Designing a nanobody against a DNA polymerase III delta subunit domain

The surface this nanobody covers is mostly helical, with a neighbouring loop, and mixes charged side chains with small hydrophobic patches. It belongs to a Lachnospiraceae protein containing a DNA polymerase III delta subunit C-terminal domain.

Target sequence: MNRISSYKLEISDYLDIMVVWFRDVLLYKATRDVDVVVFKEELDSIREQARKSSYEGIQLIITSFDRAKERLKANVNFELVMELLFLTIQEN

Starting nanobody: QVQLVESGGGLVQAGGSLRLSCAASGFTISSYITYWYRQAPGKEREWVAAISSSGGTTEYADSVKGRFTISRDNAKNTVYLQMNSLKPEDTAVYYCYVYRGGDYWGQGTQVTVSA

In silico complex, binder last:
């Protein structure tokens, strides 16, 4: 996982950035309103993902990020947590 | 039982400041991203700011960058929005929002900025 800032973010912050993006997809899919999304510069990608994925699939992806954060706090193996998360994203 | 309650709204003159609070009950806010939205009369709800669960990253709408600051105090189960240099166009009902297996919205707090 790449660090974004010179002060180095926690892994949970990187996961939260991804959650914000998928939540943008979910909300755009439900409303078609650009004013509700956070990452407006990513709108083309958000629209494409909203077209390709089901509402329920995106909900599952977001839930899986929350579970990944919990598992990392509990010292579950980092590579295993990320592999399971990535598979969920791919399947949805 | 899950509830978000906003407070701190009011009437303020342009150039003034307000601090909004979003107090969570029934769940631990530190596990979730928290967002502020606002809705002006006759307009659709728009995103204002977001803060990561730890508070390590924040994002702002262009219209409020440099004027608004989102922060969190996880020990108090509360998220804040400090609003400085307020303008009449900031007049709206402000909502805090969390996605937690579904959408959770507060009831809103009115902010009115007079010229």
């Amino acid at each position: 996982m790449n660090r974004i800032s010179s002060y180095k973010l926690e892994i949970s912050d990187y996961l939260d950035i991804m959650v914000v993006w998928f939540r943008d997809v979910l909300l755009y899919k439900a409303t078609r309103d650009v004013d509700v999304v956070v990452f407006k510069e990513e709108l083309d990608s958000i629209r494409e993902q909203a077209r390709k994925s089901s509402y329920e699939g995106i909900q599952l992806i977001i839930t899986s990020f929350d579970r990944a954060k919990e598992r990392l706090k509990a010292n579950v193996n980092f590579e295993l947590v990320m592999e399971l998360l990535f598979l969920t994203i791919q399947e949805n | 039982q899950v509830q978000l309650v906003e407070s701190g709204g009011g009437l303020v003159q342009a150039g003034g400041s307000l601090r909004l609070s979003c107090a969570a009950s029934g769940f631990t806010i530190s596990s979730y991203i928290t967002y502020w939205y606002r809705q002006a009369p006759g307009k659709e709800r728009e995103w204002v700011a977001a803060i990561s669960s730890s508070g390590g990253t924040t994002e702002y709408a262009d219209s409020v960058k440099g004027r608004f600051t989102i922060s969190r105090d996880n020990a108090k189960n509360t998220v804040y929005l400090q609003m400085n240099s307020l303008k009449p166009e900031d007049t709206a009902v402000y909502y805090c929002y969390v996605y937690r297996g579904g959408d959770y919205w507060g009831q809103g707090t009115q902010v009115t900025v007079s010229a």

All structures and binding changes here are computed, not measured. Numbering is sequential along each chain, with no antibody scheme. Mutations are always in the binder, and target residues are labelled as such. Each round builds on the current lead, initially the starting nanobody.

Round 1. Is binding preserved with Tyr32Phe and Tyr97Phe?

Result: No, predicted binding is greatly reduced. In the lead, Tyr32 in CDR1 grazes target Asp66 and Tyr97 in CDR3 rests against target Arg23. The variant has no reliable pose, which the loss of two hydroxyls at these contacts does not readily explain.

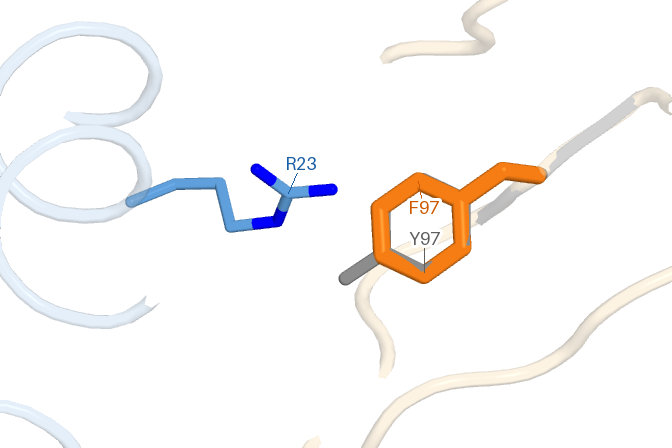
Tyr97Phe overlaid on the lead's pose near target Arg23, with the old side chain gray, the new orange and target residues blue. Each close-up shows one of several predicted models, with close polar atoms joined by dashes; the text goes by what most predictions agree on, which may be fewer bonds.

Round 2. Suppose Tyr35Phe and Gly56Asp are swapped in. Is that an upgrade?

Result: No, a large predicted downgrade, with no dependable pose. Tyr35 in CDR1 lies against target Arg23 and Val38, while Gly56 in CDR2 brushes target Leu9 and Asp13. The missing hydroxyl may matter, or the new aspartate may repel target Asp13.

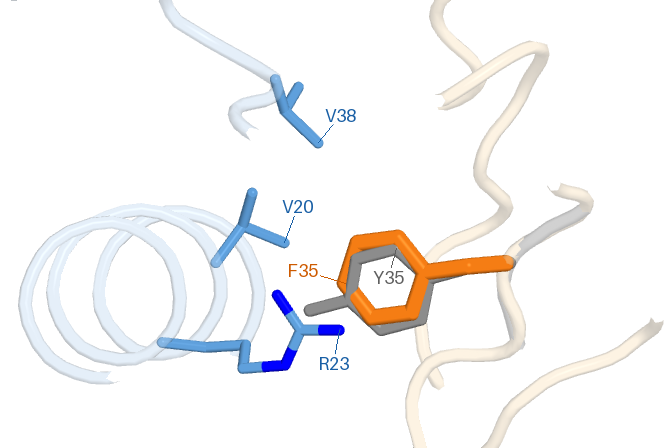
Tyr35Phe overlaid on the lead's pose near target Val20, Arg23 and Val38.

Round 3. What happens to binding with Ser52Leu, Glu59Arg and Tyr97Asp?

Result: Predicted binding increases, and this becomes the current lead. In CDR2, Leu52 gives up serine's hydrogen bond to target Asp13 but packs against it and Asp16. Nearby, Arg59 replaces a marginal glutamate, leaning on target Phe39 and forming a salt bridge with Glu41. Asp97 and the unchanged Asp103 both pair with target Arg23. Better charge matching plausibly helps, though the three mutations share the credit.

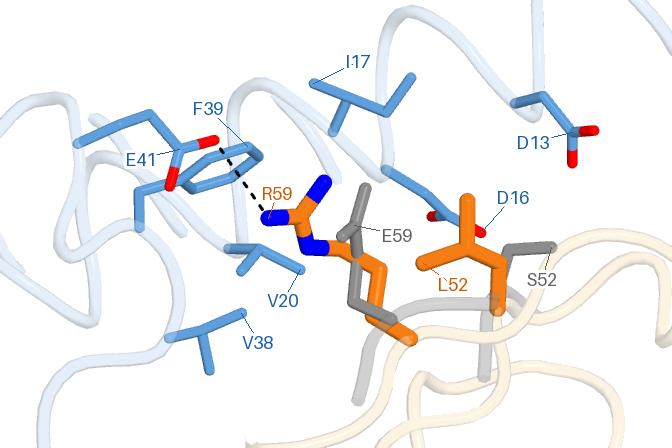
Ser52Leu and Glu59Arg with target Asp13, Asp16, Phe39 and Glu41.

Round 4. Is this binder improved by Tyr35Arg and Leu52Ile?

Result: It appears not; predicted binding worsens sharply, and the model cannot place the binder with confidence. Arginine would put positive charge beside target Arg23, where Tyr35's ring sits. Isoleucine branches closer to the backbone and may fit poorly against target Asp13 and Asp16.

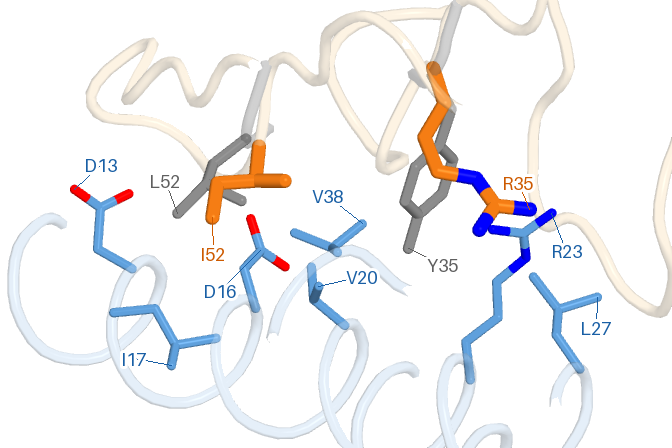
Leu52Ile and Tyr35Arg overlaid on the lead's pose near target Asp13, Asp16 and Arg23.

Round 5. Tighter or looser after Tyr35Leu, Thr57Tyr and Arg59Tyr?

Result: Much looser in the prediction, with no trustworthy pose. The mutations remove the ring covering target Val20, Arg23 and Val38, a CDR2 hydrogen bond from Thr57 to target Asp13, and the salt bridge to target Glu41. Any of these could contribute.

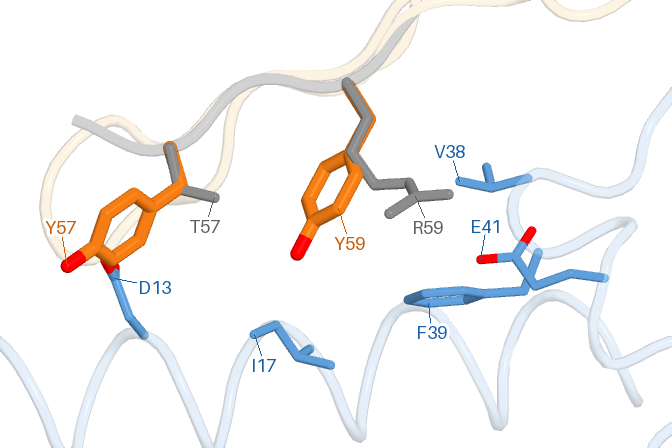
Arg59Tyr and Thr57Tyr overlaid on the lead's pose near target Asp13, Phe39 and Glu41.

Round 6. Does binding survive Tyr35Arg and Gly101Glu?

Result: No, it is predicted to fall steeply, and the pose is uncertain. Gly101 in CDR3 only skims target Gln59. Both variants carrying Arg35 lose their pose, which suggests that it is a poor neighbour for target Arg23.

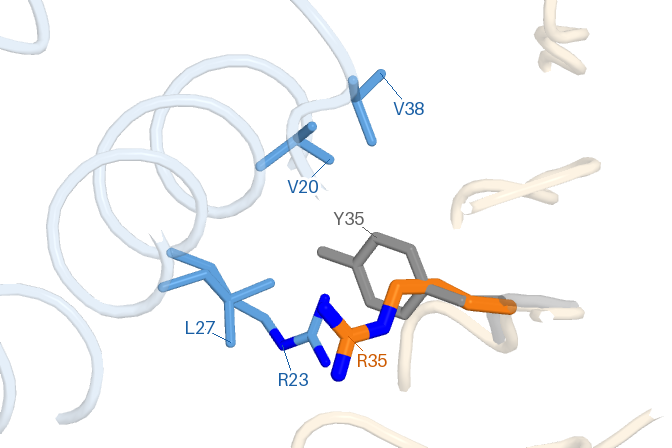
Tyr35Arg overlaid on the lead's pose near target Val20, Arg23 and Val38.

Round 7. Would Tyr32Asn with Thr57Tyr be an upgrade?

Result: No, the prediction is more of a wash, so the lead stays. Asn32 loses a faint contact with target Asp66. Tyr57 trades the hydrogen bond to target Asp13 for packing on Leu9 and Ile17, apparently an even exchange.

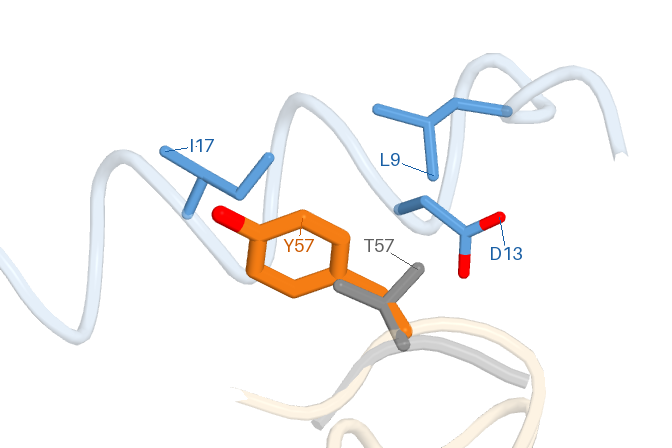
Thr57Tyr with target Leu9, Asp13 and Ile17.

Round 8. Introduce Leu52Thr, Ser54Thr and Tyr99Val, and what happens?

Result: Predicted binding stays put, as does the lead. Thr52 adds a hydrogen bond to target Asp13, and Thr54 in CDR2 keeps the one serine makes. In CDR3, the smaller Val99 still touches target Arg23 but no longer reaches Leu26, Ile62 or Gln59. Gains and losses may cancel.

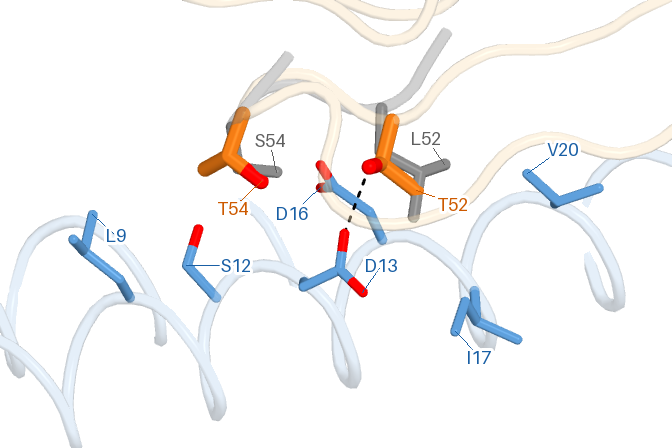
Leu52Thr and Ser54Thr with target Asp13 and Asp16.

Round 9. Do Gly56Arg and Asp97Tyr improve the binder?

Result: It appears so; predicted binding rises, giving a new lead. Where glycine makes no lasting contact, Arg56 forms a salt bridge with target Asp13, packs against target Leu9 and hydrogen-bonds to its backbone. The restored Tyr97 stacks against target Arg23, which loses its salt bridges to binder positions 97 and 103. The new arginine contacts are a plausible, though not isolated, cause.

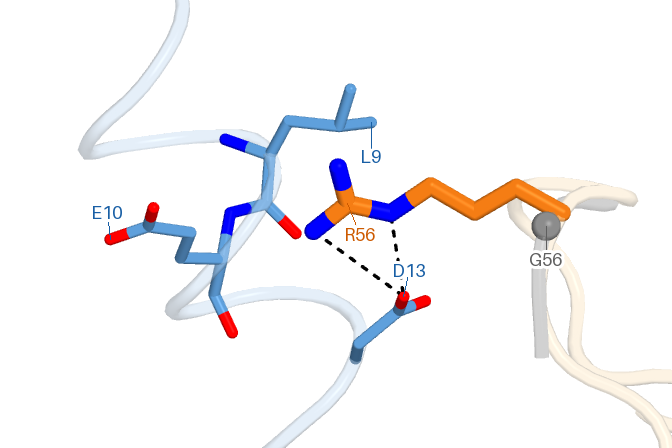
Gly56Arg with target Leu9, Glu10 and Asp13.

Round 10. Tighter or looser with Leu52Asn and Arg56Tyr?

Result: Far looser, as modelled, and no pose is convincing. Tyrosine cannot form arginine's salt bridge with target Asp13, and asparagine offers less hydrophobic surface than leucine against target Asp13 and Asp16. Their separate effects are unknown.

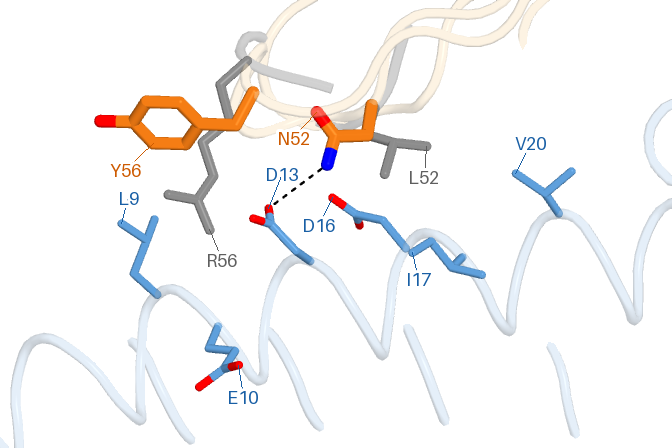
Leu52Asn and Arg56Tyr overlaid on the lead's pose near target Leu9, Asp13 and Asp16.

Round 11. Is binding preserved with Arg59Leu and Tyr97Phe?

Result: Yes, essentially preserved in the prediction, and the lead is unchanged. Leu59 gives up the salt bridge to target Glu41 and only grazes nearby hydrophobic residues, so that bridge seems dispensable here. Phe97 meets target Arg23 as tyrosine does, so this mutation is not always disruptive.

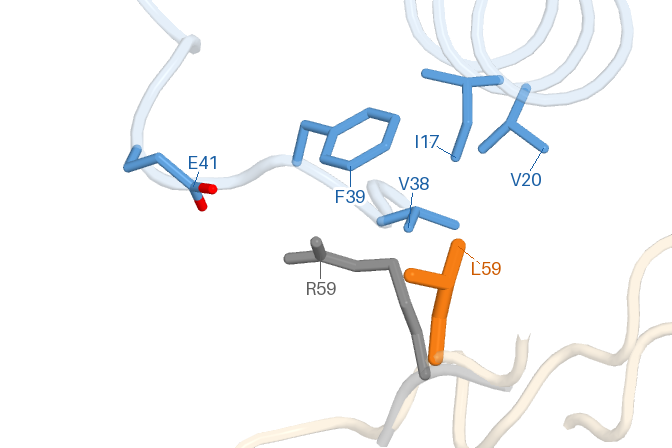
Arg59Leu with target Val38, Phe39 and Glu41.

Round 12. Suppose we swap in Tyr35Ser and Asp103Ala. An upgrade?

Result: No, a predicted downgrade. Ser35 hydrogen-bonds to target Arg23 but abandons the ring's packing on Val20, Arg23 and Val38. Ala103 in CDR3 loses only glancing contacts with target Leu27 and Tyr55, making the missing ring the likelier cause.

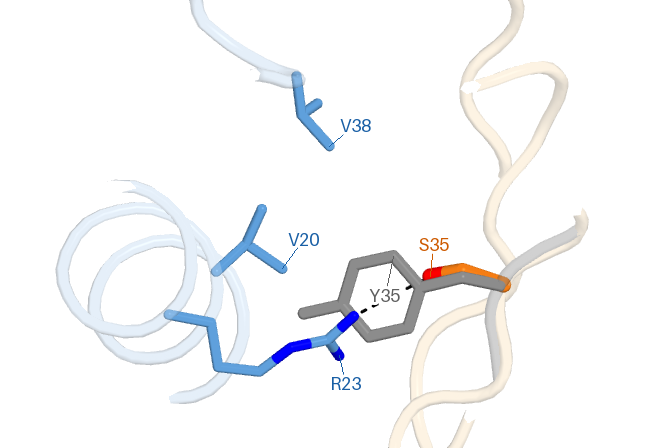
Tyr35Ser with target Val20, Arg23 and Val38.

Round 13. What becomes of binding with Ile33Arg, Leu52Gln and Arg56Asp?

Result: Predicted binding decreases greatly, leaving no reliable pose. Ile33 in CDR1 nestles against target Asp16, Val19 and Val20, where arginine may be too long. Gln52 makes a packing position polar, and Asp56 would face target Asp13 with like charge.

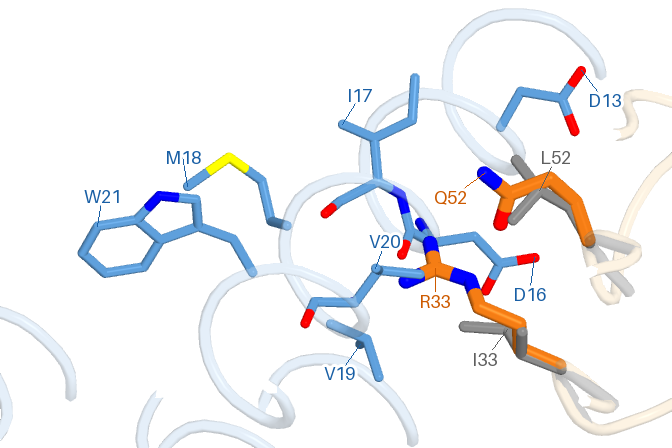
Ile33Arg and Leu52Gln overlaid on the lead's pose near target Asp16, Val19 and Val20.

Round 14. Is the binder improved by Leu52Phe, Arg59Glu and Tyr99Lys?

Result: It appears not; predicted binding worsens. Phe52 shifts from target Asp13 toward Ile17 and Val20. Glu59 touches target Val38 and Phe39 but cannot pair with Glu41. Lys99 loses target Leu26 and brings positive charge to Arg23. Mismatched charges may outweigh the new packing.

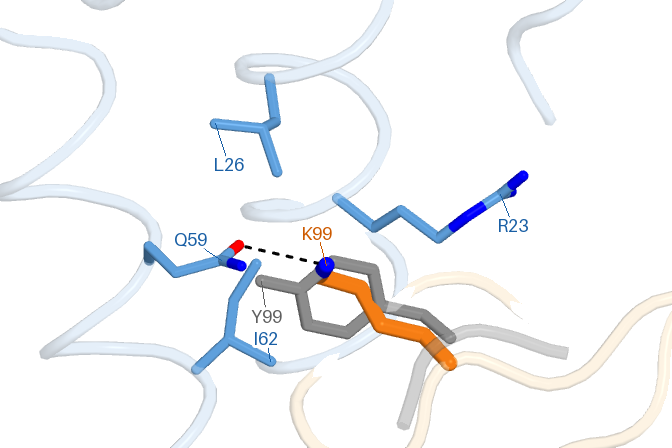
Tyr99Lys with target Arg23, Leu26 and Ile62.

Round 15. Tighter or looser after Ile33Asn and Arg59Glu?

Result: Much looser, by prediction. Neither new residue keeps a steady contact, and CDR2 loses interactions with target Asp13 and Asp16. Removing isoleucine's packing while reversing the charge near target Glu41 may dislodge the binder.

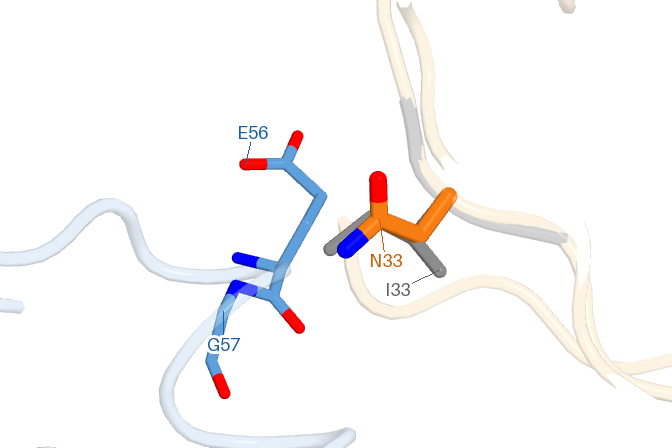
Ile33Asn near target Glu56 and Gly57, with the earlier binder overlaid on the new pose.

Round 16. Does binding hold up with Arg56Phe and Asp103Glu?

Result: Yes, predicted binding is about the same, and the lead remains. Phe56 loses arginine's contacts with target Leu9 and Asp13, while Glu103 just brushes target Leu27. The contacts do not explain this tolerance, which cautions against treating Arg56 as essential.

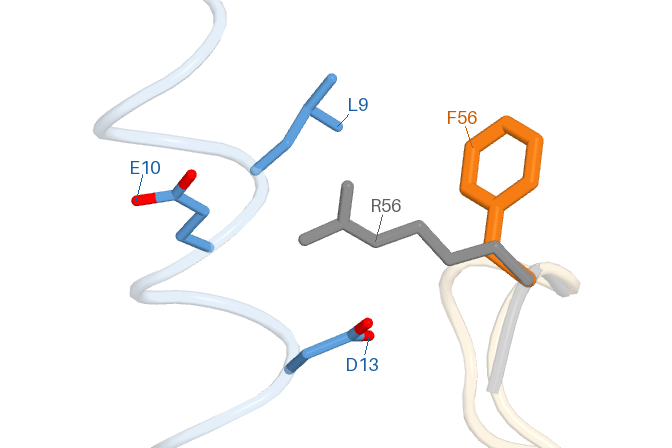
Arg56Phe with target Leu9, Glu10 and Asp13.

Round 17. Would swapping in Ile33Asn and Asp103Asn be an upgrade?

Result: Yes, a predicted upgrade, and it takes over as lead. Asn33 exchanges hydrophobic packing for a hydrogen bond to the backbone of target Asp16. Asn103 turns a passing contact with target Tyr55 into a hydrogen bond. Leu52 shifts toward target Ile17, and Ser53 loses its bonds to target Asp16. Ile33Asn also appears in round 15, so its effect seems to depend on the accompanying mutation.

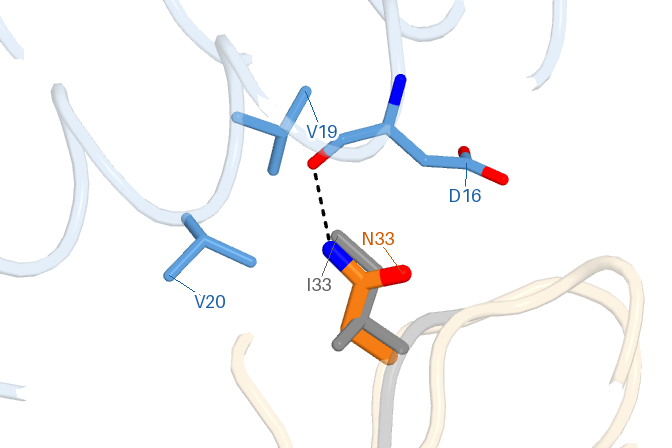
Ile33Asn with target Asp16, Val19 and Val20.

Round 18. What happens to binding with Tyr35Trp and Arg56Ile?

Result: Predicted binding decreases sharply. Trp35 keeps target Val20 and Arg23 but loses Val38, and Ile56 touches target Leu9 instead of pairing with Asp13. The hydrogen bonds from Asn33 and Asn103 also vanish, perhaps because the larger ring shifts the binder.

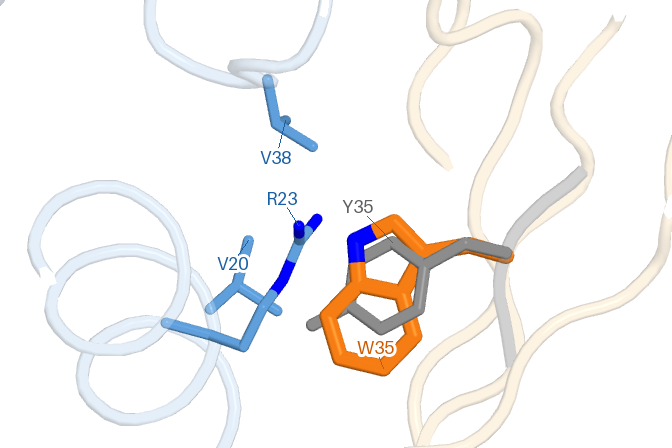
Tyr35Trp with target Val20, Arg23 and Val38.

Round 19. Do Leu52Met, Ser53Gln and Tyr97His improve this binder?

Result: It appears not; predicted binding weakens. Met52 trades target Ile17 for Val20. Gln53 in CDR2 turns a slight contact with target Lys69 into a hydrogen bond, and His97 adds one to target Arg23. The contacts leave the decline unexplained, and extra hydrogen bonds evidently guarantee nothing.

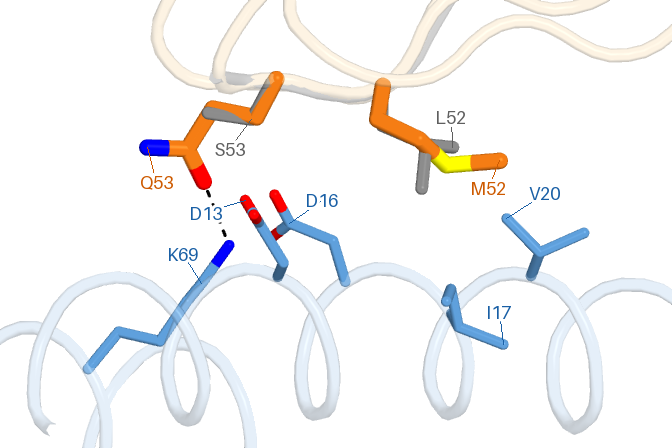
Leu52Met and Ser53Gln with target Ile17, Val20 and Lys69.

The best design overall comes from round 17. It carries Ile33Asn, Ser52Leu, Gly56Arg, Glu59Arg and Asp103Asn, has a confidently modelled interface, and is predicted to bind far better than the start.

Final sequence: QVQLVESGGGLVQAGGSLRLSCAASGFTISSYNTYWYRQAPGKEREWVAAILSSGRTTRYADSVKGRFTISRDNAKNTVYLQMNSLKPEDTAVYYCYVYRGGNYWGQGTQVTVSA

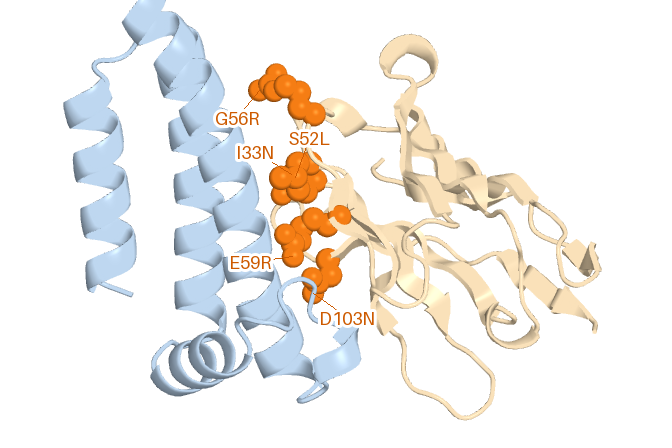
The final complex, with the target pale blue, the binder pale orange and side chains that differ from the start as orange spheres.

What does this target want? The predictions favor tyrosine at binder position 35, covering target Val20, Arg23 and Val38. Every variant replacing it fares worse, though each carries other mutations too. Around target Arg23, the binder's Tyr97 and Tyr99 add packing, with Phe or Asp tolerated at 97 and Val at 99. Framework Tyr37 and Trp47, never mutated, hold the target's Asp35 to Val38 stretch.

In CDR2, the predictions favor leucine at 52, with threonine tolerated, and a hydroxyl at 54 for target Asp13. Arginines at 56 and 59 complement target Asp13 and Glu41, although neither is indispensable. Asparagines at 33 and 103 are favored as a pair, hydrogen-bonding to the target's Asp16 backbone and Tyr55. The predictions argue against acidic residues at 56 and 59, positive charge at 35 or 99 beside target Arg23, and any exchange of the Tyr35 ring.